Client: The target is a DNA polymerase beta-like N-terminal domain-containing protein from a Dehalococcoidia bacterium, possibly just one domain of it: MVSNKEIAELFDSMASLLEIKGDSIFKIRAYRRAARIIEQLPTPLEQAIKDGVNLMSIPGIGKAISNKIEEMVSTGKVATYERLKGELSPRNL

The starting binder is a nanobody, numbered sequentially along its chain: QVQLVETGGGLVQTGGSLRLSCKASGRTSSLSAVGWFRQAPGKERDFVAKIGLRFGVETYADSVKGRFTISRDNASNMVYLLMNNLKPEDTAVYYCAARAGTDSELKRPSEVDYWGQGTQVTVSS

Folding the sequences together gives this model.
């Protein structure tokens, strides 16, 4: 089971990776805002998904963020996060 | 029940690199997160980085983002901290830290269930 705290950490981590890359400030801010919203939700997102709640009905949660939440809950991985980590893997030399 | 042993500390010049290793042994299947803290003389233990063991989500302190990388090898129960572009302010004793149970939060010393004995990292100018 994935907690809202773990989901929020995912979005904060993606925002941090985007900051390192120098990516769009709008994308970075969207992920940071989503993390704060998710941390403060009264109900677990995993339960909301099981109950058929449309995650886009949550203010500040758009389609892209909703899709990533559903991906995390269903598979335990988010392809975007794995790609960002791979792009930023340092070489020892 | 869980023992953590750090290796890889030492003396390095500014701009250099080190890789710290943490070997976990004992009841390691009970762990939810492993990470690193550091303590400079006269200071409290500060969070450096952690990795959640279920989902692999990596979290970094702002002061090390882009320079340090945490990784794990589940087969050997090893967690690594690759430290690049080291600065004198990175000088500290580095502690491997672990949390047991289902909660993977590991950013404050109060959240740590197991500590290693520490390894000294000294960055000379």
């Amino acid at each position: 089971m994935v907690s809202n705290k773990e989901i929020a950490e995912l979005f904060d981590s993606m925002a941090s990776l985007l900051e390192i890359k120098g990516d769009s400030i709008f994308k970075i801010r969207a992920y940071r805002r989503a993390a704060r919203i998710i941390e403060q939700l009264p109900t677990p997102l995993e339960q909301a998904i099981k109950d058929g709640v449309n995650l886009m009905s949550i203010p500040g949660i758009g389609k892209a963020i909703s899709n990533k939440i559903e991906e995390m809950v269903s598979t335990g991985k988010v392809a975007t996060y794995e790609r960002l980590k791979g792009e930023l893997s340092p070489r020892n030399l | 029940q869980v023992q953590l042993v750090e290796t890889g500390g030492g003396l390095v010049q500014t701009g250099g690199s080190l890789r710290l290793s943490c070997k976990a042994s004992g009841r390691t299947s009970s762990l939810s997160a492993v990470g690193w803290f550091r303590q400079a003389p006269g200071k409290e233990r500060d969070f450096v980085a952690k990795i959640g063991l279920r989902f692999g989500v990596e979290t970094y302190a702002d002061s090390v983002k882009g320079r340090f990388t945490i990784s794990r090898d589940n087969a050997s129960n090893m967690v690594y901290l690759l430290m690049n572009n080291l600065k004198p302010e990175d000088t500290a004793v580095y502690y491997c830290a672990a949390r047991a149970g289902t909660d993977s939060e590991l950013k404050r010393p109060s959240e740590v269930d197991y500590w290693g004995q520490g390894t000294q990292v000294t960055v000379s100018s």

Where is the site?

Consultant: It is mostly helical, including target residues K5, E6, E9, L10, S13, M72, Y81 and K85, with loop residues such as V2 and G76. The starting nanobody has no reliable placement on the target. Every structure and effect on binding here comes from computation, not experiment.

Client: The first trial changes the binder's CDR2, K to N at position 50 and E to D at position 58. Is this variant a poorer binder than the start?

Consultant: Yes, it is predicted to be poorer. It removes a positive charge and shortens an acidic side chain, but neither design docks convincingly, so contacts cannot explain the result.

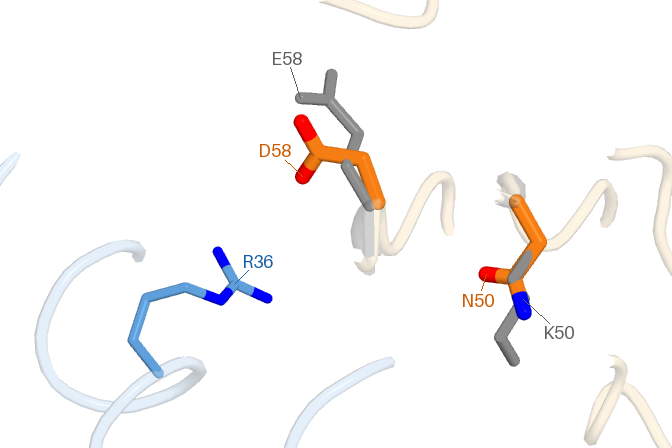
K to N at position 50 and E to D at position 58, with target R36 and the old binder laid onto the new pose; old side chains are gray, new ones orange and target residues blue. Throughout, dashed lines are the polar contacts of just the one model drawn; the text counts only contacts that most of the models share.

Client: Would R to W at position 54, also in CDR2, hurt how it sticks?

Consultant: Yes, it's predicted to hurt. A bulky aromatic ring replaces a flexible, charged side chain, and the placement stays too uncertain to say why that matters.

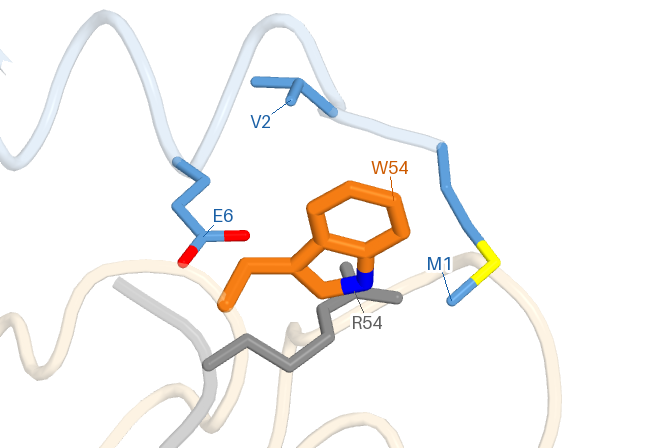
R to W at position 54, with target M1, V2 and E6.

Client: Take V to I at position 57 in CDR2, with T to R at position 102 in CDR3. Is that going to bind worse?

Consultant: No, far better in the prediction, making it the running best. A credible pose appears, with binder I57 against target E9 and L10, while R102 makes no lasting contact. Isoleucine's extra carbon may suit the leucine and the glutamate's nonpolar stem, but either change could be responsible.

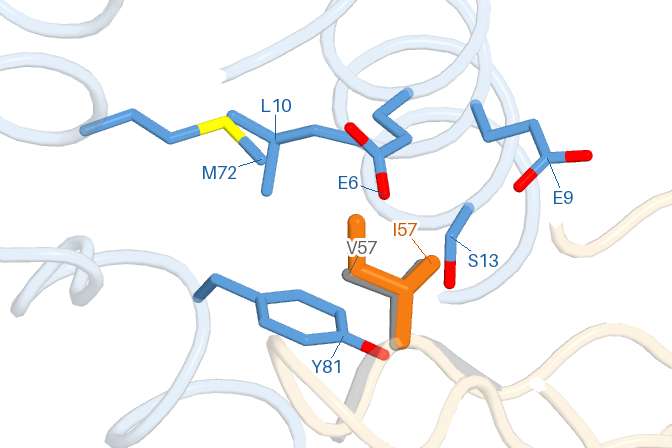
V to I at position 57, with target E6, E9, L10, S13, M72 and Y81.

Client: Up, down or flat: how does G to P at position 56, with S to D at position 104, affect binding?

Consultant: Sharply down, as modelled, and the pose becomes unreliable. Binder G56 makes a backbone hydrogen bond to target K85, which proline's rigid ring might disturb. Binder S104 grazes target E6 and E9, where another acid could be repelled. Either might do the damage.

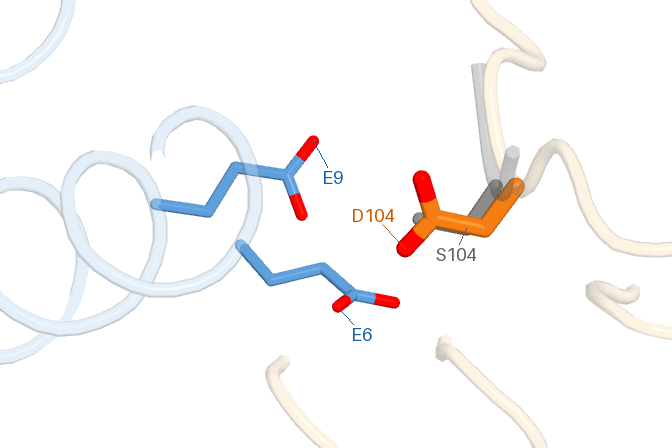
S to D at position 104, with target E6 and E9.

Client: With I to V at position 57 and E to D at position 111, is it a poorer binder than the running best?

Consultant: Yes, the prediction is poorer. Valine still rests against target E9 and L10, and CDR3 position 111 has no persistent contact either way. The smaller side chain may fill the space less well, though this pair doesn't prove it. We keep I57 and E111.

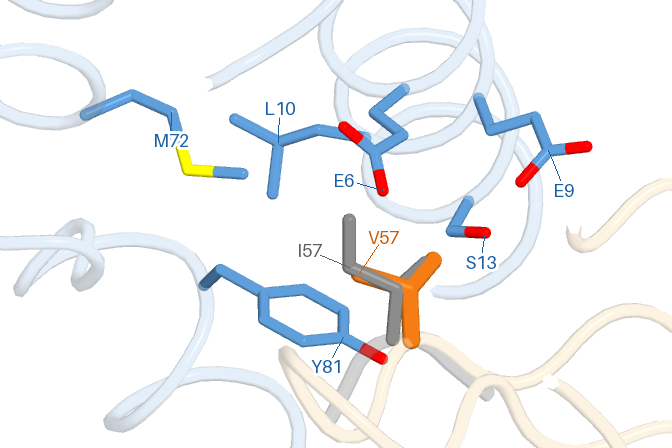
I to V at position 57, with target E6, E9, L10, S13, M72 and Y81.

Client: Would F to Y at position 55 in CDR2 hurt?

Consultant: No, it should help, according to the prediction, and it carries forward. Both rings nestle against target V2, E6, M72 and G76, but tyrosine adds a hydrogen bond to the V2 backbone. That plausibly outweighs losses elsewhere: hydrogen bonds from binder R54 to target M1 and binder K65 to target S16, and binder E105's salt bridge with target K5.

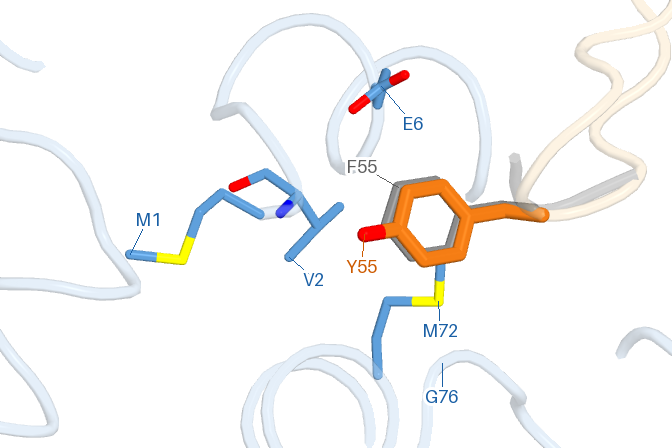
F to Y at position 55, with target M1, V2, E6, M72 and G76.

Client: Is K to R at position 50, with E to Q at position 58, going to bind worse?

Consultant: Yes, far worse by prediction, with no dependable pose. In the running best, binder K50 forms a salt bridge with target E9, while E58 lies against target K85 and bonds through its backbone to S13 and Y81. Arginine keeps the charge but may fit badly, and glutamine loses a charge near K85. The two effects can't be separated.

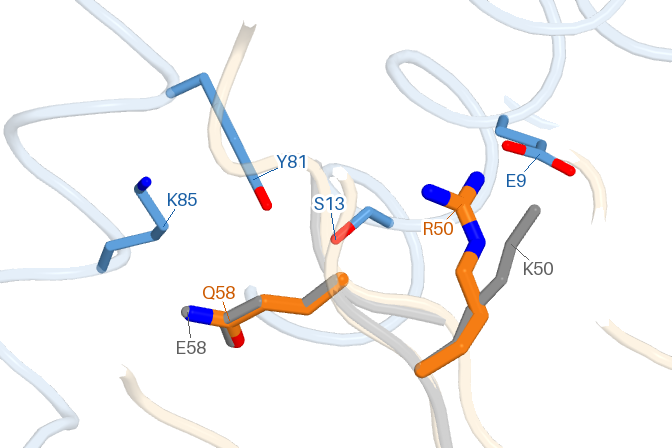
K to R at position 50 and E to Q at position 58, laid onto the earlier pose, with target E9, S13, Y81 and K85.

Client: Up, down or flat for R to W at position 54, now on this running best?

Consultant: A long way down, computationally. Binder R54 only brushes target M1, yet with tryptophan the placement becomes uncertain. So light a contact doesn't explain the drop, but tryptophan has now fared badly in both backgrounds.

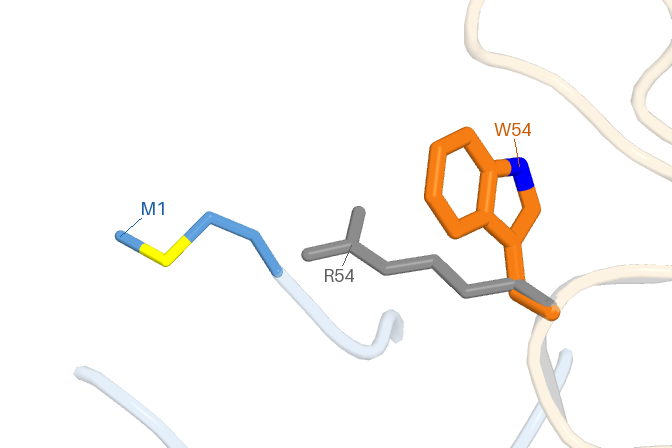
R to W at position 54, laid onto the earlier pose, with target M1.

Client: Does E to D at position 105, in CDR3, make a poorer binder?

Consultant: No, a better one is predicted, and it becomes the running best. Both acids lie against target K5 and near the like charge of E9, but the shorter aspartate forms a salt bridge with K5, which probably helps. Binder K65, in the framework, also regains its hydrogen bond to target S16.

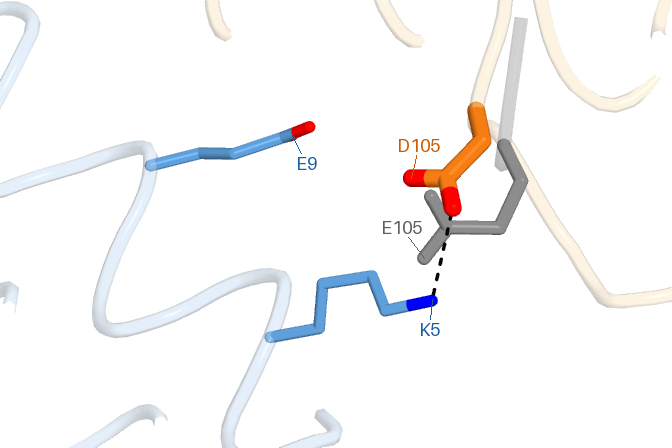
E to D at position 105, with target K5 and E9.

Client: Would G to F at position 56, with E to I at position 58, hurt?

Consultant: Yes, it's predicted to hurt badly. The pose shifts and both positions lose their hold, including the backbone bonds to target K85, S13 and Y81. Binder Y55 and K65 lose their hydrogen bonds too. A large ring replacing glycine, or a side chain branching close to the backbone, could distort this stretch of CDR2.

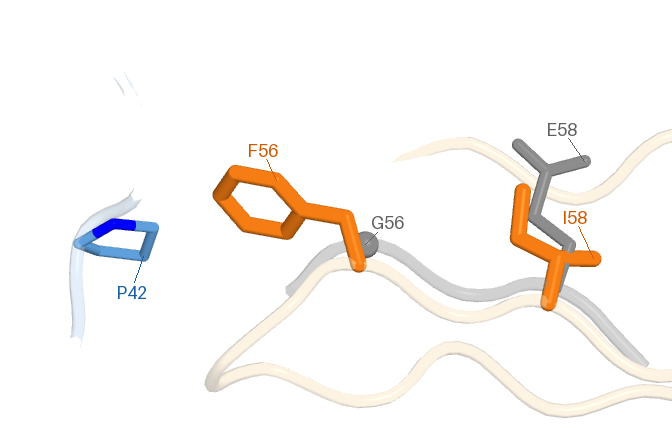
G to F at position 56 and E to I at position 58, with target P42 and the old binder laid onto the new pose.

Client: Is Y to N at position 55 going to bind worse?

Consultant: Yes, much worse in the model. Asparagine finds a hydrogen bond to target E6, but gives up tyrosine's bonds to the M1 and V2 backbone and its fit against V2, E6, M72 and G76. As this change stands alone, it suggests that a small polar group cannot replace the ring.

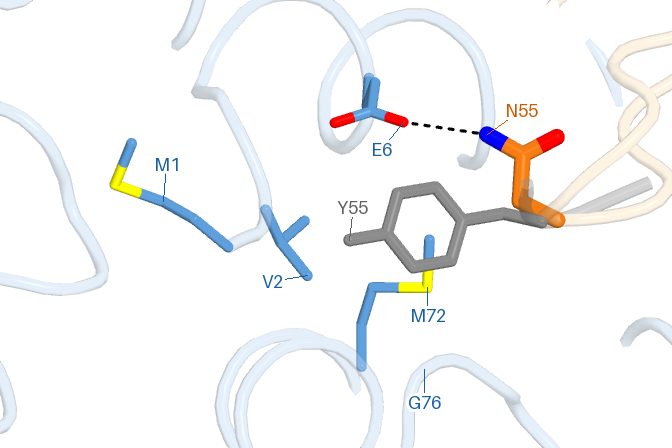
Y to N at position 55, with target M1, V2, E6, M72 and G76.

Client: Up, down or flat for D to P at position 105?

Consultant: Down, in the prediction. Proline loses the salt bridge and keeps only a glancing contact with target K5. Escaping the repulsion from E9 apparently doesn't compensate, and proline may also constrain the loop.

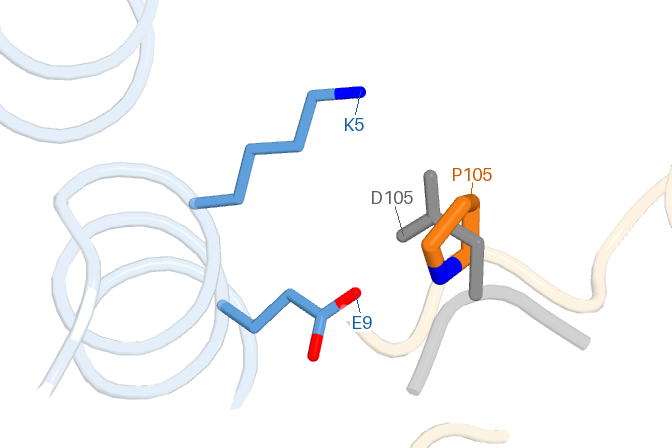
D to P at position 105, with target K5 and E9.

Client: Is Y to N at position 55, together with S to Y at position 104, a poorer binder than the running best?

Consultant: Yes, far poorer, as computed. Binder Y104 leans on target E6 where serine only skimmed it, and binder E58 gains contact with target K85. But N55 again trades the ring's contacts for a bond to E6, and the additions don't rescue it.

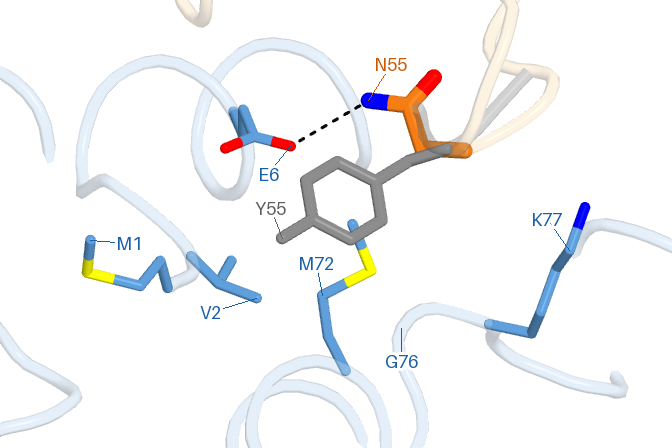
Y to N at position 55, with target M1, V2, E6, M72, G76 and K77.

Client: Would Y to I at position 55, with I to Y at position 57, hurt?

Consultant: Yes, it's expected to hurt greatly, and no trustworthy pose remains. Isoleucine lacks Y55's ring and hydroxyl, while tyrosine may be too large for I57's place against target E6, E9 and L10. The two side chains don't appear interchangeable.

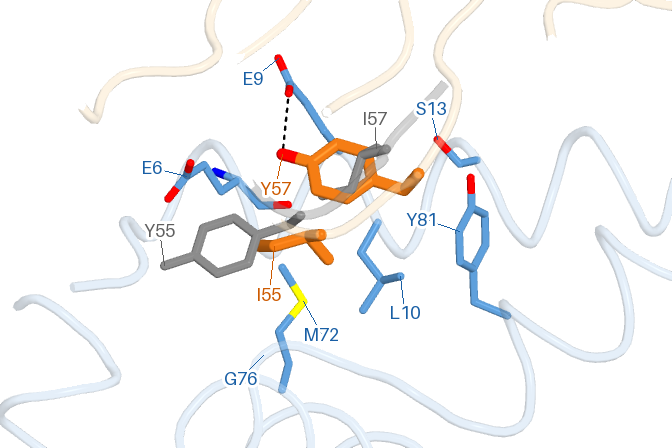
Y to I at position 55 and I to Y at position 57, with target E6, E9, L10, S13, M72, G76 and Y81.

Client: Is Y to D at position 55, with I to F at position 57, going to bind worse?

Consultant: Yes, the prediction is far worse, again without a settled placement. Aspartate removes the ring and would put negative charge near target E6, while phenylalanine could crowd E9 and L10. Since position 55 changes too, the case against a ring at 57 stays unproven.

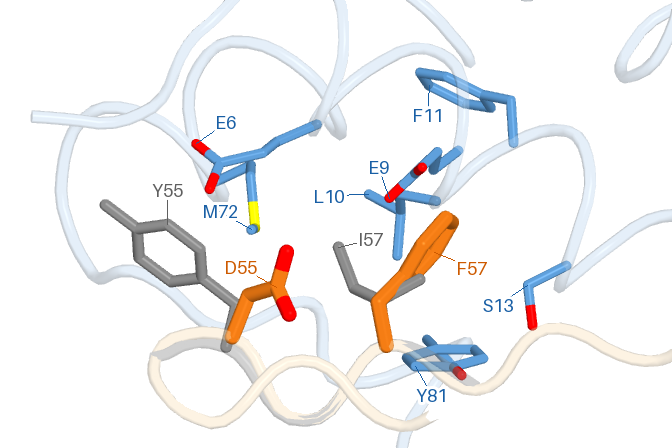
Y to D at position 55 and I to F at position 57, laid onto the earlier pose, with target E6, E9, L10, F11, S13, M72 and Y81.

Client: Up, down or flat for E to L at position 58, with D to I at position 105?

Consultant: Up, by prediction, and both changes are kept. Binder L58 retains the backbone bonds to target S13 and Y81 and rests against K85. I105 gives up the salt bridge, but lies against target K5 and E9 with no charge repulsion. Both may exploit the nonpolar stems of charged residues, though neither earns the credit alone. Binder T59 also gains a hydrogen bond to target E9, and binder K65 a salt bridge with target E19 and contact with I20.

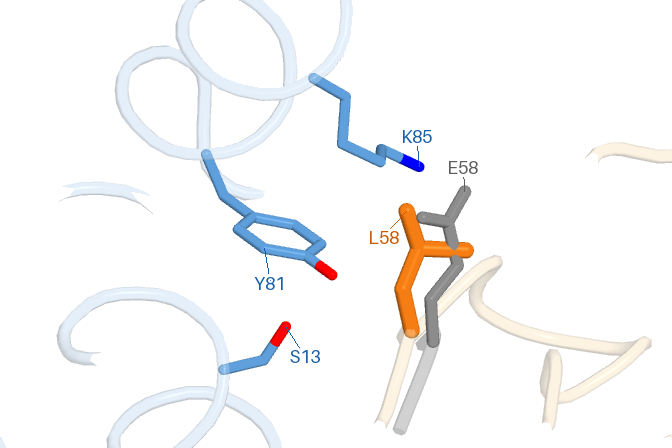
E to L at position 58, with target S13, Y81 and K85.

Client: Which design is best overall?

Consultant: That last one, predicted to bind far better than the start, with a well-defined interface. Its changes leave Y55, I57, L58, R102 and I105: QVQLVETGGGLVQTGGSLRLSCKASGRTSSLSAVGWFRQAPGKERDFVAKIGLRYGILTYADSVKGRFTISRDNASNMVYLLMNNLKPEDTAVYYCAARAGRDSILKRPSEVDYWGQGTQVTVSS

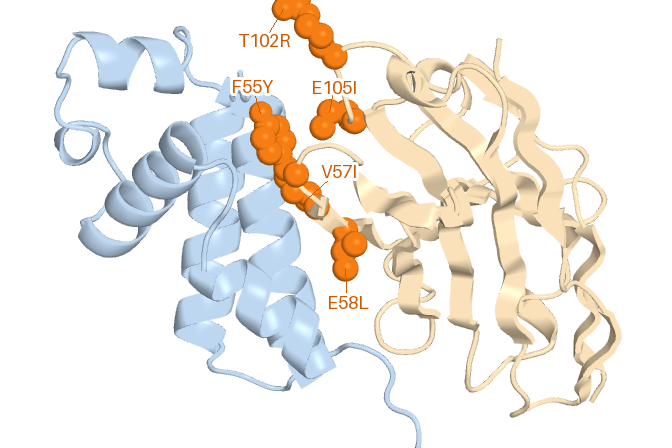
The whole final complex, with the target pale blue, the binder pale orange and side chains that differ from the start as orange spheres.

Client: So what does this target want from a binder?

Consultant: The predictions favor an interface carried by CDR2. The clearest preference is tyrosine at 55, covering target V2, E6, M72 and G76 and hydrogen bonding to the V2 backbone. Paired changes suggest, less firmly, lysine at 50 for target E9, glycine at 56 for the backbone bond to K85, isoleucine at 57 against E9 and L10, and leucine at 58, with its backbone bonded to S13 and Y81.

In CDR3, they favor a side chain at 105 that sits closely against target K5, either aspartate or, alongside L58, isoleucine. Binder S104 adds a hydrogen bond to target E6. From the framework, K65 pairs with target E19, while T69 and L82 touch target P90.

The predictions argue against losing the ring at 55, or placing tryptophan at 54 or proline at 105. More tentatively, avoid proline or bulk at 56, aromatic rings at 57, and acid at 104 beside the target's E6 and E9.